# Tuning a minibinder against a Thauera histidine kinase

The starting design was a helical minibinder of 91 residues, set against a sequence from a Thauera signal transduction histidine kinase.

Target: MMQPPTTDTLDLDILKAVVGDEPEIVVDFLTDFRRVATTTLEALHAALQAGEVERIAGLAHRLKSNARMVGAMALGASSERLEDEAAQGRPIAQLKTSIEALAHELRTVAGEIDRLLA

Starting binder: DDEEEEDAAFIVRFALKVLKYYYRHGKNTAPNYTNLLNFLIYQLEDYDDSEETKRFVKEIEKELEKNKNDAKALEKLILKLIKFFKKKAKQ

Co-folded model of the target and the binder:
Amino acid sequence: MMQPPTTDTLDLDILKAVVGDEPEIVVDFLTDFRRVATTTLEALHAALQAGEVERIAGLAHRLKSNARMVGAMALGASSERLEDEAAQGRPIAQLKTSIEALAHELRTVAGEIDRLLA
Amino acid sequence: DDEEEEDAAFIVRFALKVLKYYYRHGKNTAPNYTNLLNFLIYQLEDYDDSEETKRFVKEIEKELEKNKNDAKALEKLILKLIKFFKKKAKQ
Repeated sequence: MMQPPTTDTLDLDILKAVVGDEPEIVVDFLTDFRRVATTTLEALHAALQAGEVERIAGLAHRLKSNARMVGAMALGASSERLEDEAAQGRPIAQLKTSIEALAHELRTVAGEIDRLLA
Repeated sequence: DDEEEEDAAFIVRFALKVLKYYYRHGKNTAPNYTNLLNFLIYQLEDYDDSEETKRFVKEIEKELEKNKNDAKALEKLILKLIKFFKKKAKQ
């Protein structure tokens, strides 16, 4: 049997461990996460254009924590890499590339959320 | 800073929603509160690794063990943890 390797995209077991299988709460929380993560990505783009490296690190830090909380572990890993790169003073071009990879992962998470809510 | 408060409020909103869910469904029990406490402790340590947070977590874990069968005490402990998280999110 072939299984797609998407468990790192959104692992709902983390949320269900505290709220059980209550679909209303899970839906509400995932919807809220999607909105917050999208807003954070917009702020990351703005901080990148302004060269605000410390702000990039802080935004990545918050997204990492929020992603891990909802079980979006691949997005959390991408956010951690961006946080670390910004904290290490890596070149802006590298931060841009990492933000683009993070944006791709967020689109993947958002697609999985949409599929679950359909 | 409203953006930082909004992001930190995400975990606070989660914790309050879970407490409300537990209360409404008769799940305001010591085992469920312990699950939520352990989850929130993990999230706090992942969010902030300052010495202040480490000492706070040690205190919370000690009170958790002391009160492990007392749902009312555990609920108060969750609210204390939420308050601390709100403080760290504003810093």

All structures and binding effects described here were computed, and none has been checked by experiment.

The binder rested mainly on its second and third helices. Its F10, I11, F14 and F39 met a largely hydrophobic target surface that included V18, F29, F33 and M69. Around the edge, binder E6, R13, K17 and D46 formed salt bridges with target R35, D32, D28 and R68, respectively. Each trial changed the parent sequence, meaning the best design up to that point.

## Trial 1: D7→S, F39→W, D46→N

Binder D7 grazed target R62, F39 packed against target V18 and M69, and D46 paired with target R68. Predicted affinity fell sharply, and the parent sequence stayed. The variant could not be placed reliably on the target. Crowding by tryptophan or the lost charge pair might be responsible, but the substitutions were not separated.

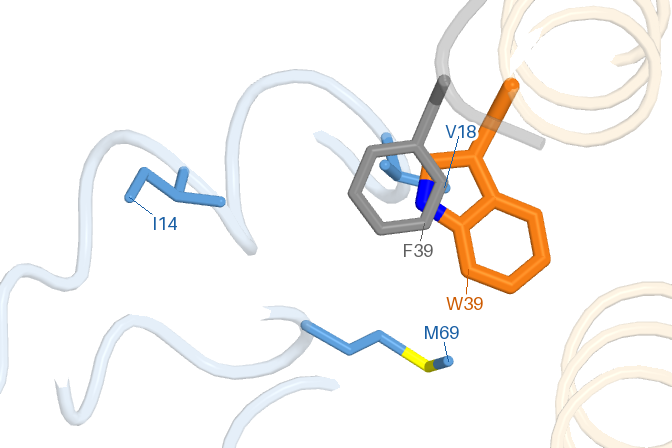
Binder F39→W near target I14, V18 and M69, with the old side chain gray, the new one orange and target residues blue. Dashes in these pictures mark polar contacts in a single prediction; some don't hold up in repeat predictions, and the text doesn't count them.

## Trial 2: N28→D, I41→M

Neither binder N28, in a loop, nor I41, in the third helix, held a lasting target contact. Predicted affinity was essentially unchanged, and neither substitution was kept. The new side chains also stayed clear of the target.

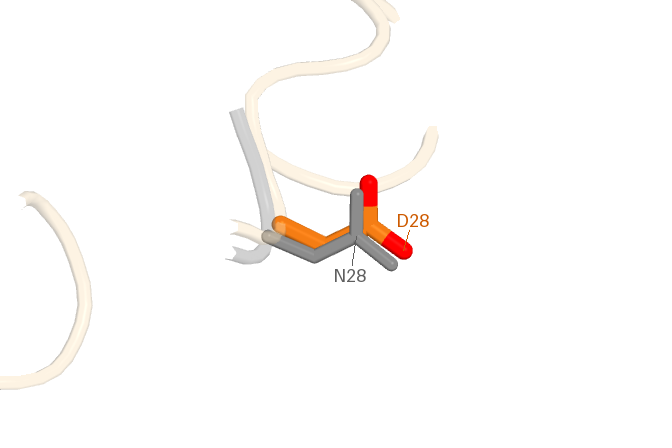
Binder N28→D, with no target residue near enough to draw.

## Trial 3: D46→K

This substitution reversed the charge of binder D46, the partner of target R68. Predicted affinity fell, so aspartate stayed. Lysine found no stable contact, probably because a positive side chain cannot replace an acid opposite arginine.

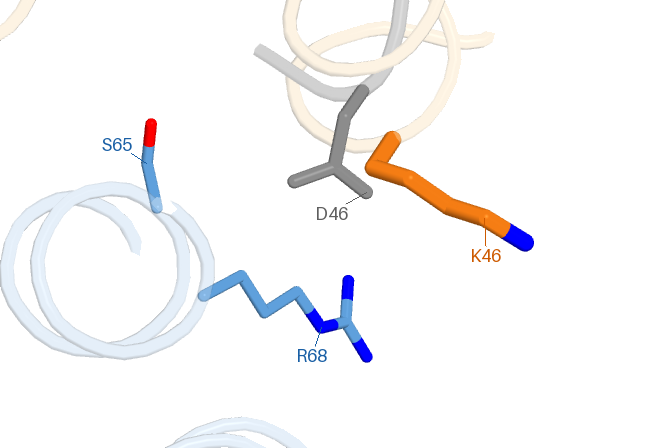
Binder D46→K beside target S65 and R68.

## Trial 4: F14→Y

Binder F14 nestled among target L15, V18, V19, F29 and M69. Adding a hydroxyl lowered predicted affinity, and the change was dropped. Tyrosine lost touch with both valines, although binder Y21 gained a hydrogen bond to the target V19 backbone. This greasy pocket seems poorly suited to a polar tip.

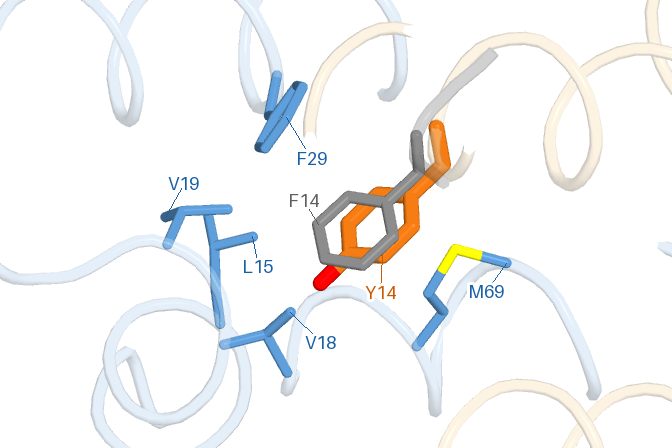
Binder F14→Y among target L15, V18, V19, F29 and M69.

## Trial 5: F10→P, R13→V, Q43→F

Binder F10 lay against target F29, D32, F33, N66, M69 and V70, while R13 paired with target D32 and Q43 touched target M69. The variant was set aside after a steep fall in predicted affinity.

Proline reached only target R62 and N66, and valine made no lasting contact, though F43 spread across target S65, R68 and M69. Losing an aromatic anchor and a salt bridge, with proline straining the helix, plausibly outweighed that added packing.

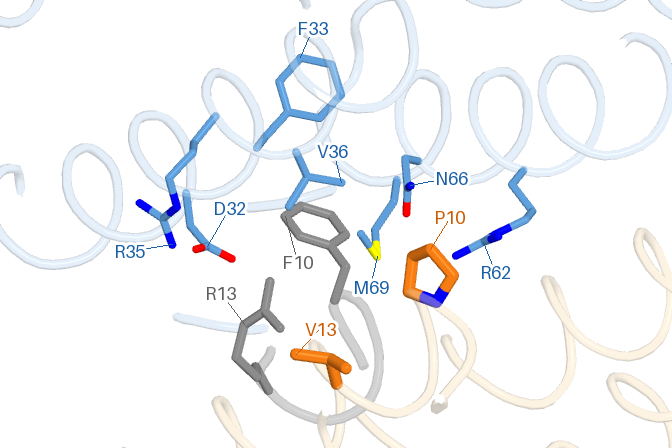
Binder F10→P and R13→V with target D32, F33, R35, V36, R62, N66 and M69.

## Trial 6: D7→Q

Binder D7, in the first helix, only brushed target R62. Predicted affinity fell with glutamine, leaving the parent sequence in place. Q7 packed against target S65 and hydrogen-bonded to N66, but binder F10, F14 and D46 lost their respective contacts with target V70, M69 and R68. The new edge contacts apparently came at the expense of the central fit.

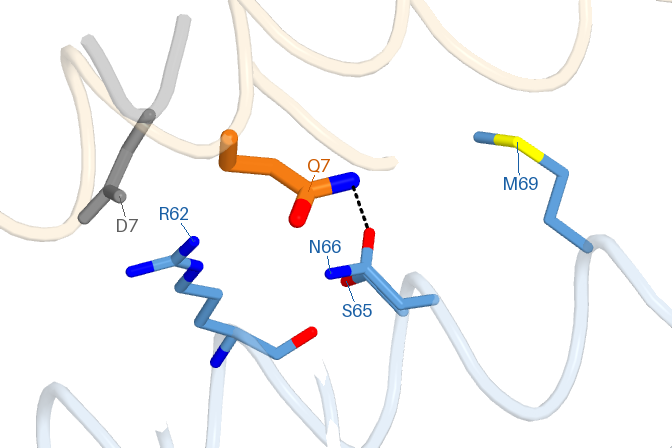
Binder D7→Q near target R62, S65, N66 and M69, with the old binder overlaid on the new pose.

## Trial 7: H25→R, Q43→H

Binder H25, in the second helix, had no regular target partner, and Q43 rested on target M69. Predicted affinity rose, and both substitutions entered the parent sequence. R25 formed a salt bridge with E22 in a target loop, while H43 retained the M69 contact. The charge pair is an appealing explanation, though neither change was tested alone.

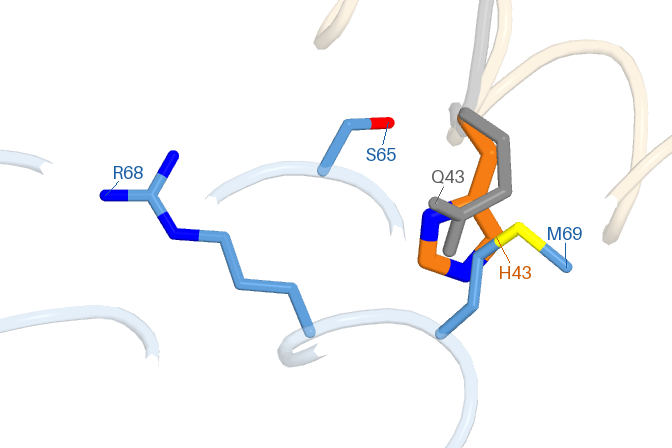
Binder Q43→H beside target S65, R68 and M69.

## Trial 8: E6→W, Y47→T

Binder E6 paired with target R35. Binder Y47 packed against target H61 and S65, and its backbone hydrogen-bonded to H61. Together the substitutions reduced predicted affinity and were discarded.

W6 merely skimmed target R62. T47 kept the backbone bond and added a hydrogen bond to target S65, but no longer packed against H61. The missing ring or the changes at position 6 could account for the fall.

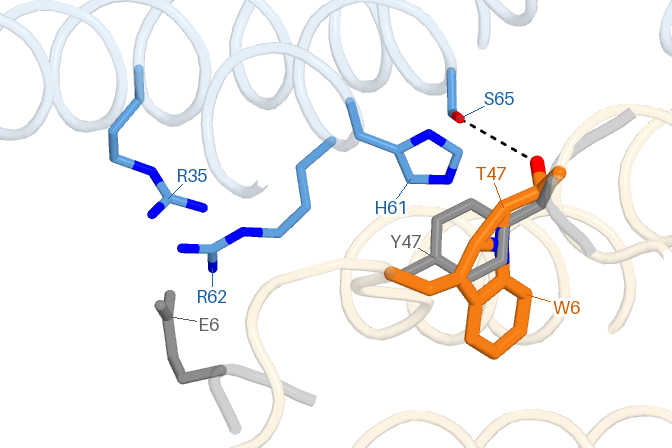
Binder Y47→T and E6→W with target R35, H61, R62 and S65.

## Trial 9: E6→P, A89→E

Binder E6 still paired with target R35, and A89, in the fifth helix, lightly touched target R62. Predicted affinity held level, and the parent sequence was retained. Proline gave up the salt bridge, E89 remained marginal, and binder H43 gained packing against target R68. The E6 bridge therefore looks dispensable.

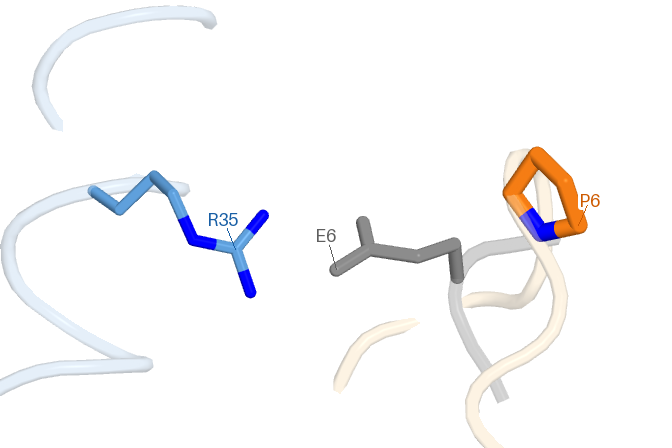
Binder E6→P near target R35.

## Trial 10: K27→R

Binder K27 sat in a loop without a consistent target contact. Arginine left predicted affinity about where it was and was not adopted. It did form a salt bridge with target E22, but binder R25 already paired with that acid, so another partner may have added little.

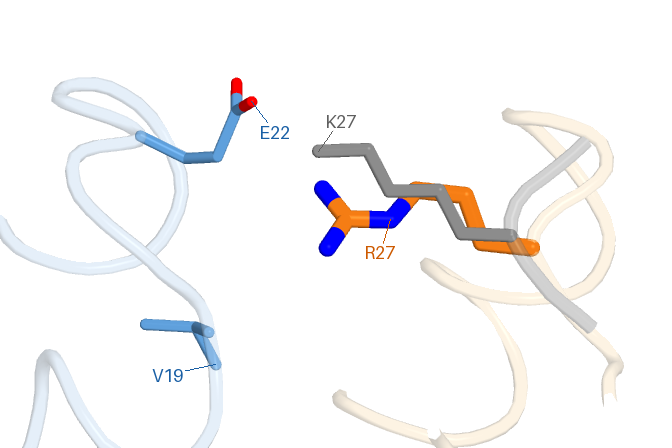
Binder K27→R near target V19 and E22.

## Trial 11: F10→K, K17→W, R25→K

Binder F10 covered the target patch around F33, M69 and V70. Binder K17 packed against target D28 and F29 and paired with D28, while R25 paired with target E22. Predicted affinity plunged, and all three substitutions were rejected. No dependable binding pose emerged. Putting a charge into the hydrophobic patch is a likely cause, though the other changes may have contributed.

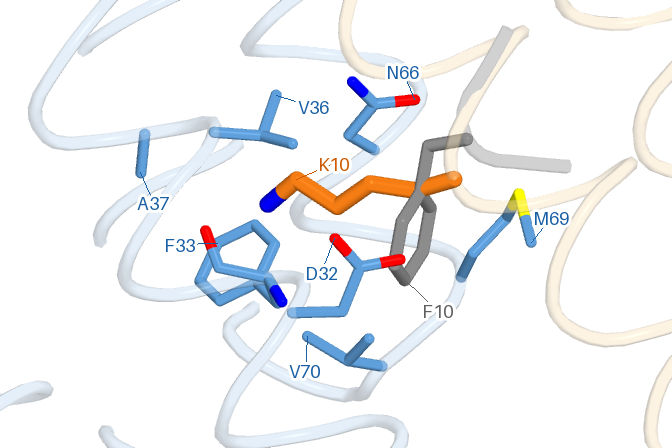
Binder F10→K near target D32, F33, V36, A37, N66, M69 and V70, with the variant overlaid on the earlier design's pose.

## Trial 12: I11→G, V18→M, L36→I

Binder I11 packed against target M69, binder V18 met target F29, and binder L36 grazed target V18. A large fall in predicted affinity kept this variant from advancing.

G11 and M18 made only faint contacts, and I36 had none that lasted. Binder F14 also lost target L15 and M69, and binder Y22 lost its bond to the target V18 backbone. Glycine, which removes packing and destabilizes helices, may have helped loosen the core.

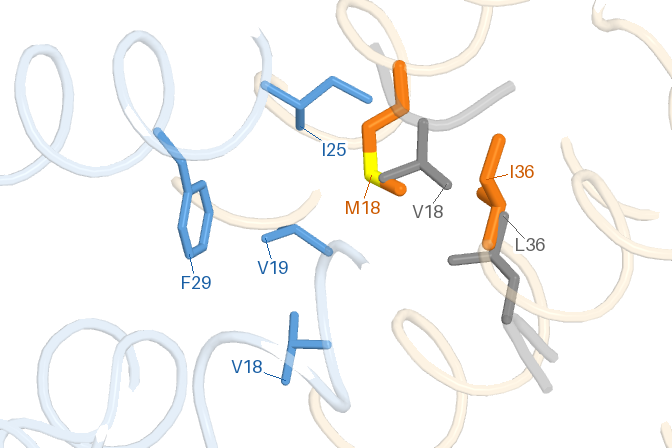
Binder V18→M and L36→I with target V18, V19, I25 and F29.

## Trial 13: I11→T, L36→I

Binder I11 leaned on target M69, with L36 just reaching target V18. Predicted affinity again fell sharply, and the parent sequence stood. Both contacts survived, so they do not explain the result. Threonine's polarity or isoleucine's different branching could have mattered.

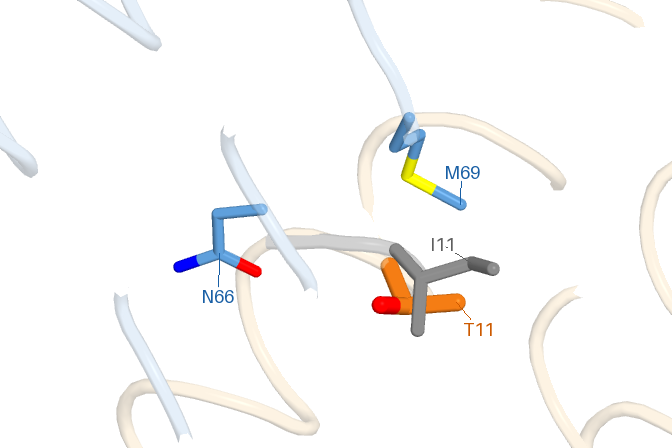
Binder I11→T beside target N66 and M69.

## Trial 14: I41→M

Binder I41, which had no persistent target contact, was now changed alone. Predicted affinity hardly moved, and isoleucine stayed. Methionine likewise remained outside the interface.

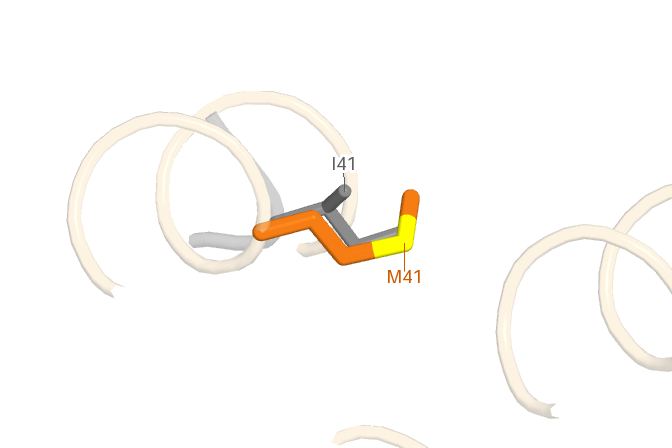
Binder I41→M, with no target residue within drawing range.

## Trial 15: I11→M

Binder I11, in the second helix, sat against target M69. Methionine raised predicted affinity and joined the parent sequence. It kept that contact, while binder Y21 and F39 gained packing against target V19 and I14, respectively. A long, flexible, nonpolar side chain may let the surfaces settle together, consistent with the poor showing of the glycine and threonine variants.

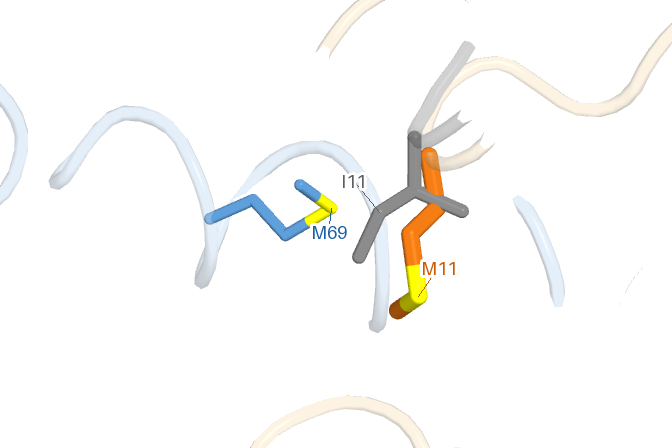
Binder I11→M against target M69.

## Trial 16: V18→A, R24→E, N35→R

In this parent sequence, binder V18 packed against target V19, R24 had no steady partner, and N35 hydrogen-bonded to the target A17 backbone. Predicted affinity rose, and all three substitutions were carried forward.

A18 only brushed the target, E24 stayed free, and binder R35 lay along target A17 and V18. Binder F14 gained packing against target V19, while Y21 left target V19 and E22 to hydrogen-bond with D28. Alanine may have made room for this shift, but the credit belongs to the set.

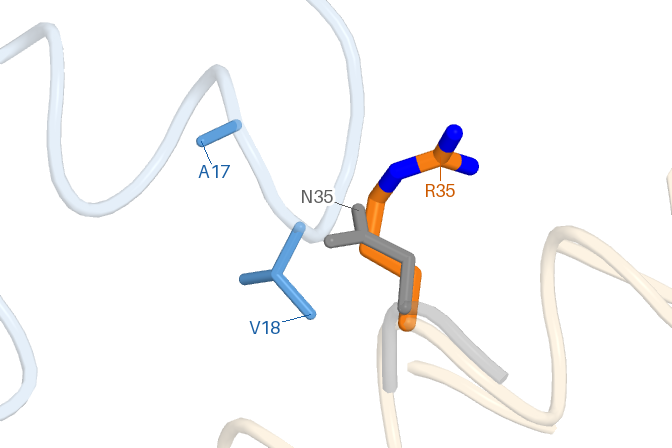
Binder N35→R beside target A17 and V18.

## Trial 17: M11→I, R13→P, K17→L

Binder M11 contacted target M69, while R13 and K17 paired with target D32 and D28. Predicted affinity fell a long way, and the variant was abandoned. I11 and L17 still packed, but both salt bridges vanished. Those losses, a proline within the helix and the reversal of the earlier methionine gain probably combined.

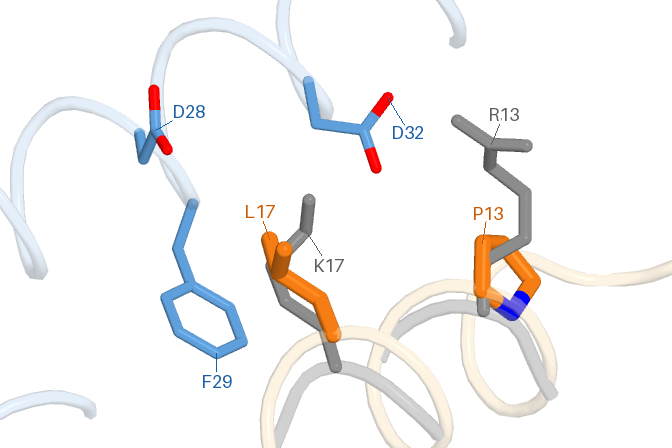
Binder K17→L and R13→P with target D28, F29 and D32.

## Trial 18: K27→R

Binder K27 now sat just within reach of target E22. Arginine made no appreciable difference to predicted affinity, so lysine stayed. The salt bridge with E22 formed again, perhaps still redundant beside binder R25.

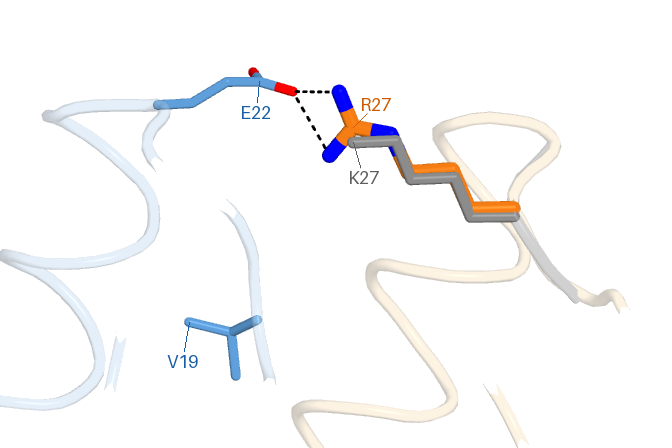
Binder K27→R alongside target V19 and E22.

## What this target wants

The best design came from trial 16 and carried I11→M, V18→A, R24→E, H25→R, N35→R and Q43→H. Its predicted affinity was far above that of the start, and its interface was modeled with confidence.

Final binder: DDEEEEDAAFMVRFALKALKYYYERGKNTAPNYTRLLNFLIYHLEDYDDSEETKRFVKEIEKELEKNKNDAKALEKLILKLIKFFKKKAKQ

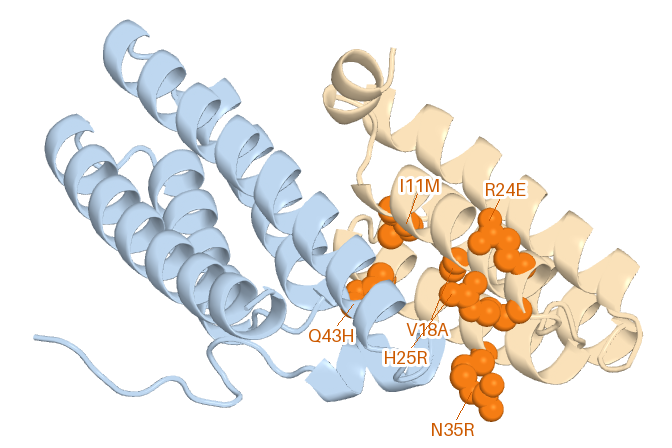
The final complex, with the target pale blue, the binder pale orange and side chains that differ from the start as orange spheres.

The predictions favor a hydrophobic center. Binder F10 covers target F33, M69 and V70, F14 fills the pocket lined by target L15, V18, V19 and F29, and F39 spans target V18 and M69. Methionine suits binder position 11, with leucine retained at 36.

Around that center, they favor complementary charges: binder R13, K17 and R25 facing target D32, D28 and E22/E24, and an acid at binder position 46 facing target R68. Binder Y21, Y22 and Y47 add hydrogen bonds at the rim. A18, R35 and H43 also fit, though each arrived as part of a group.

The modeled results argue against polar groups in the core, reversing the charge at binder position 46, and proline or glycine in the second helix. Extra edge contacts, as at binder positions 7 and 27, brought no predicted gain, and appear worth avoiding when they disturb the central packing.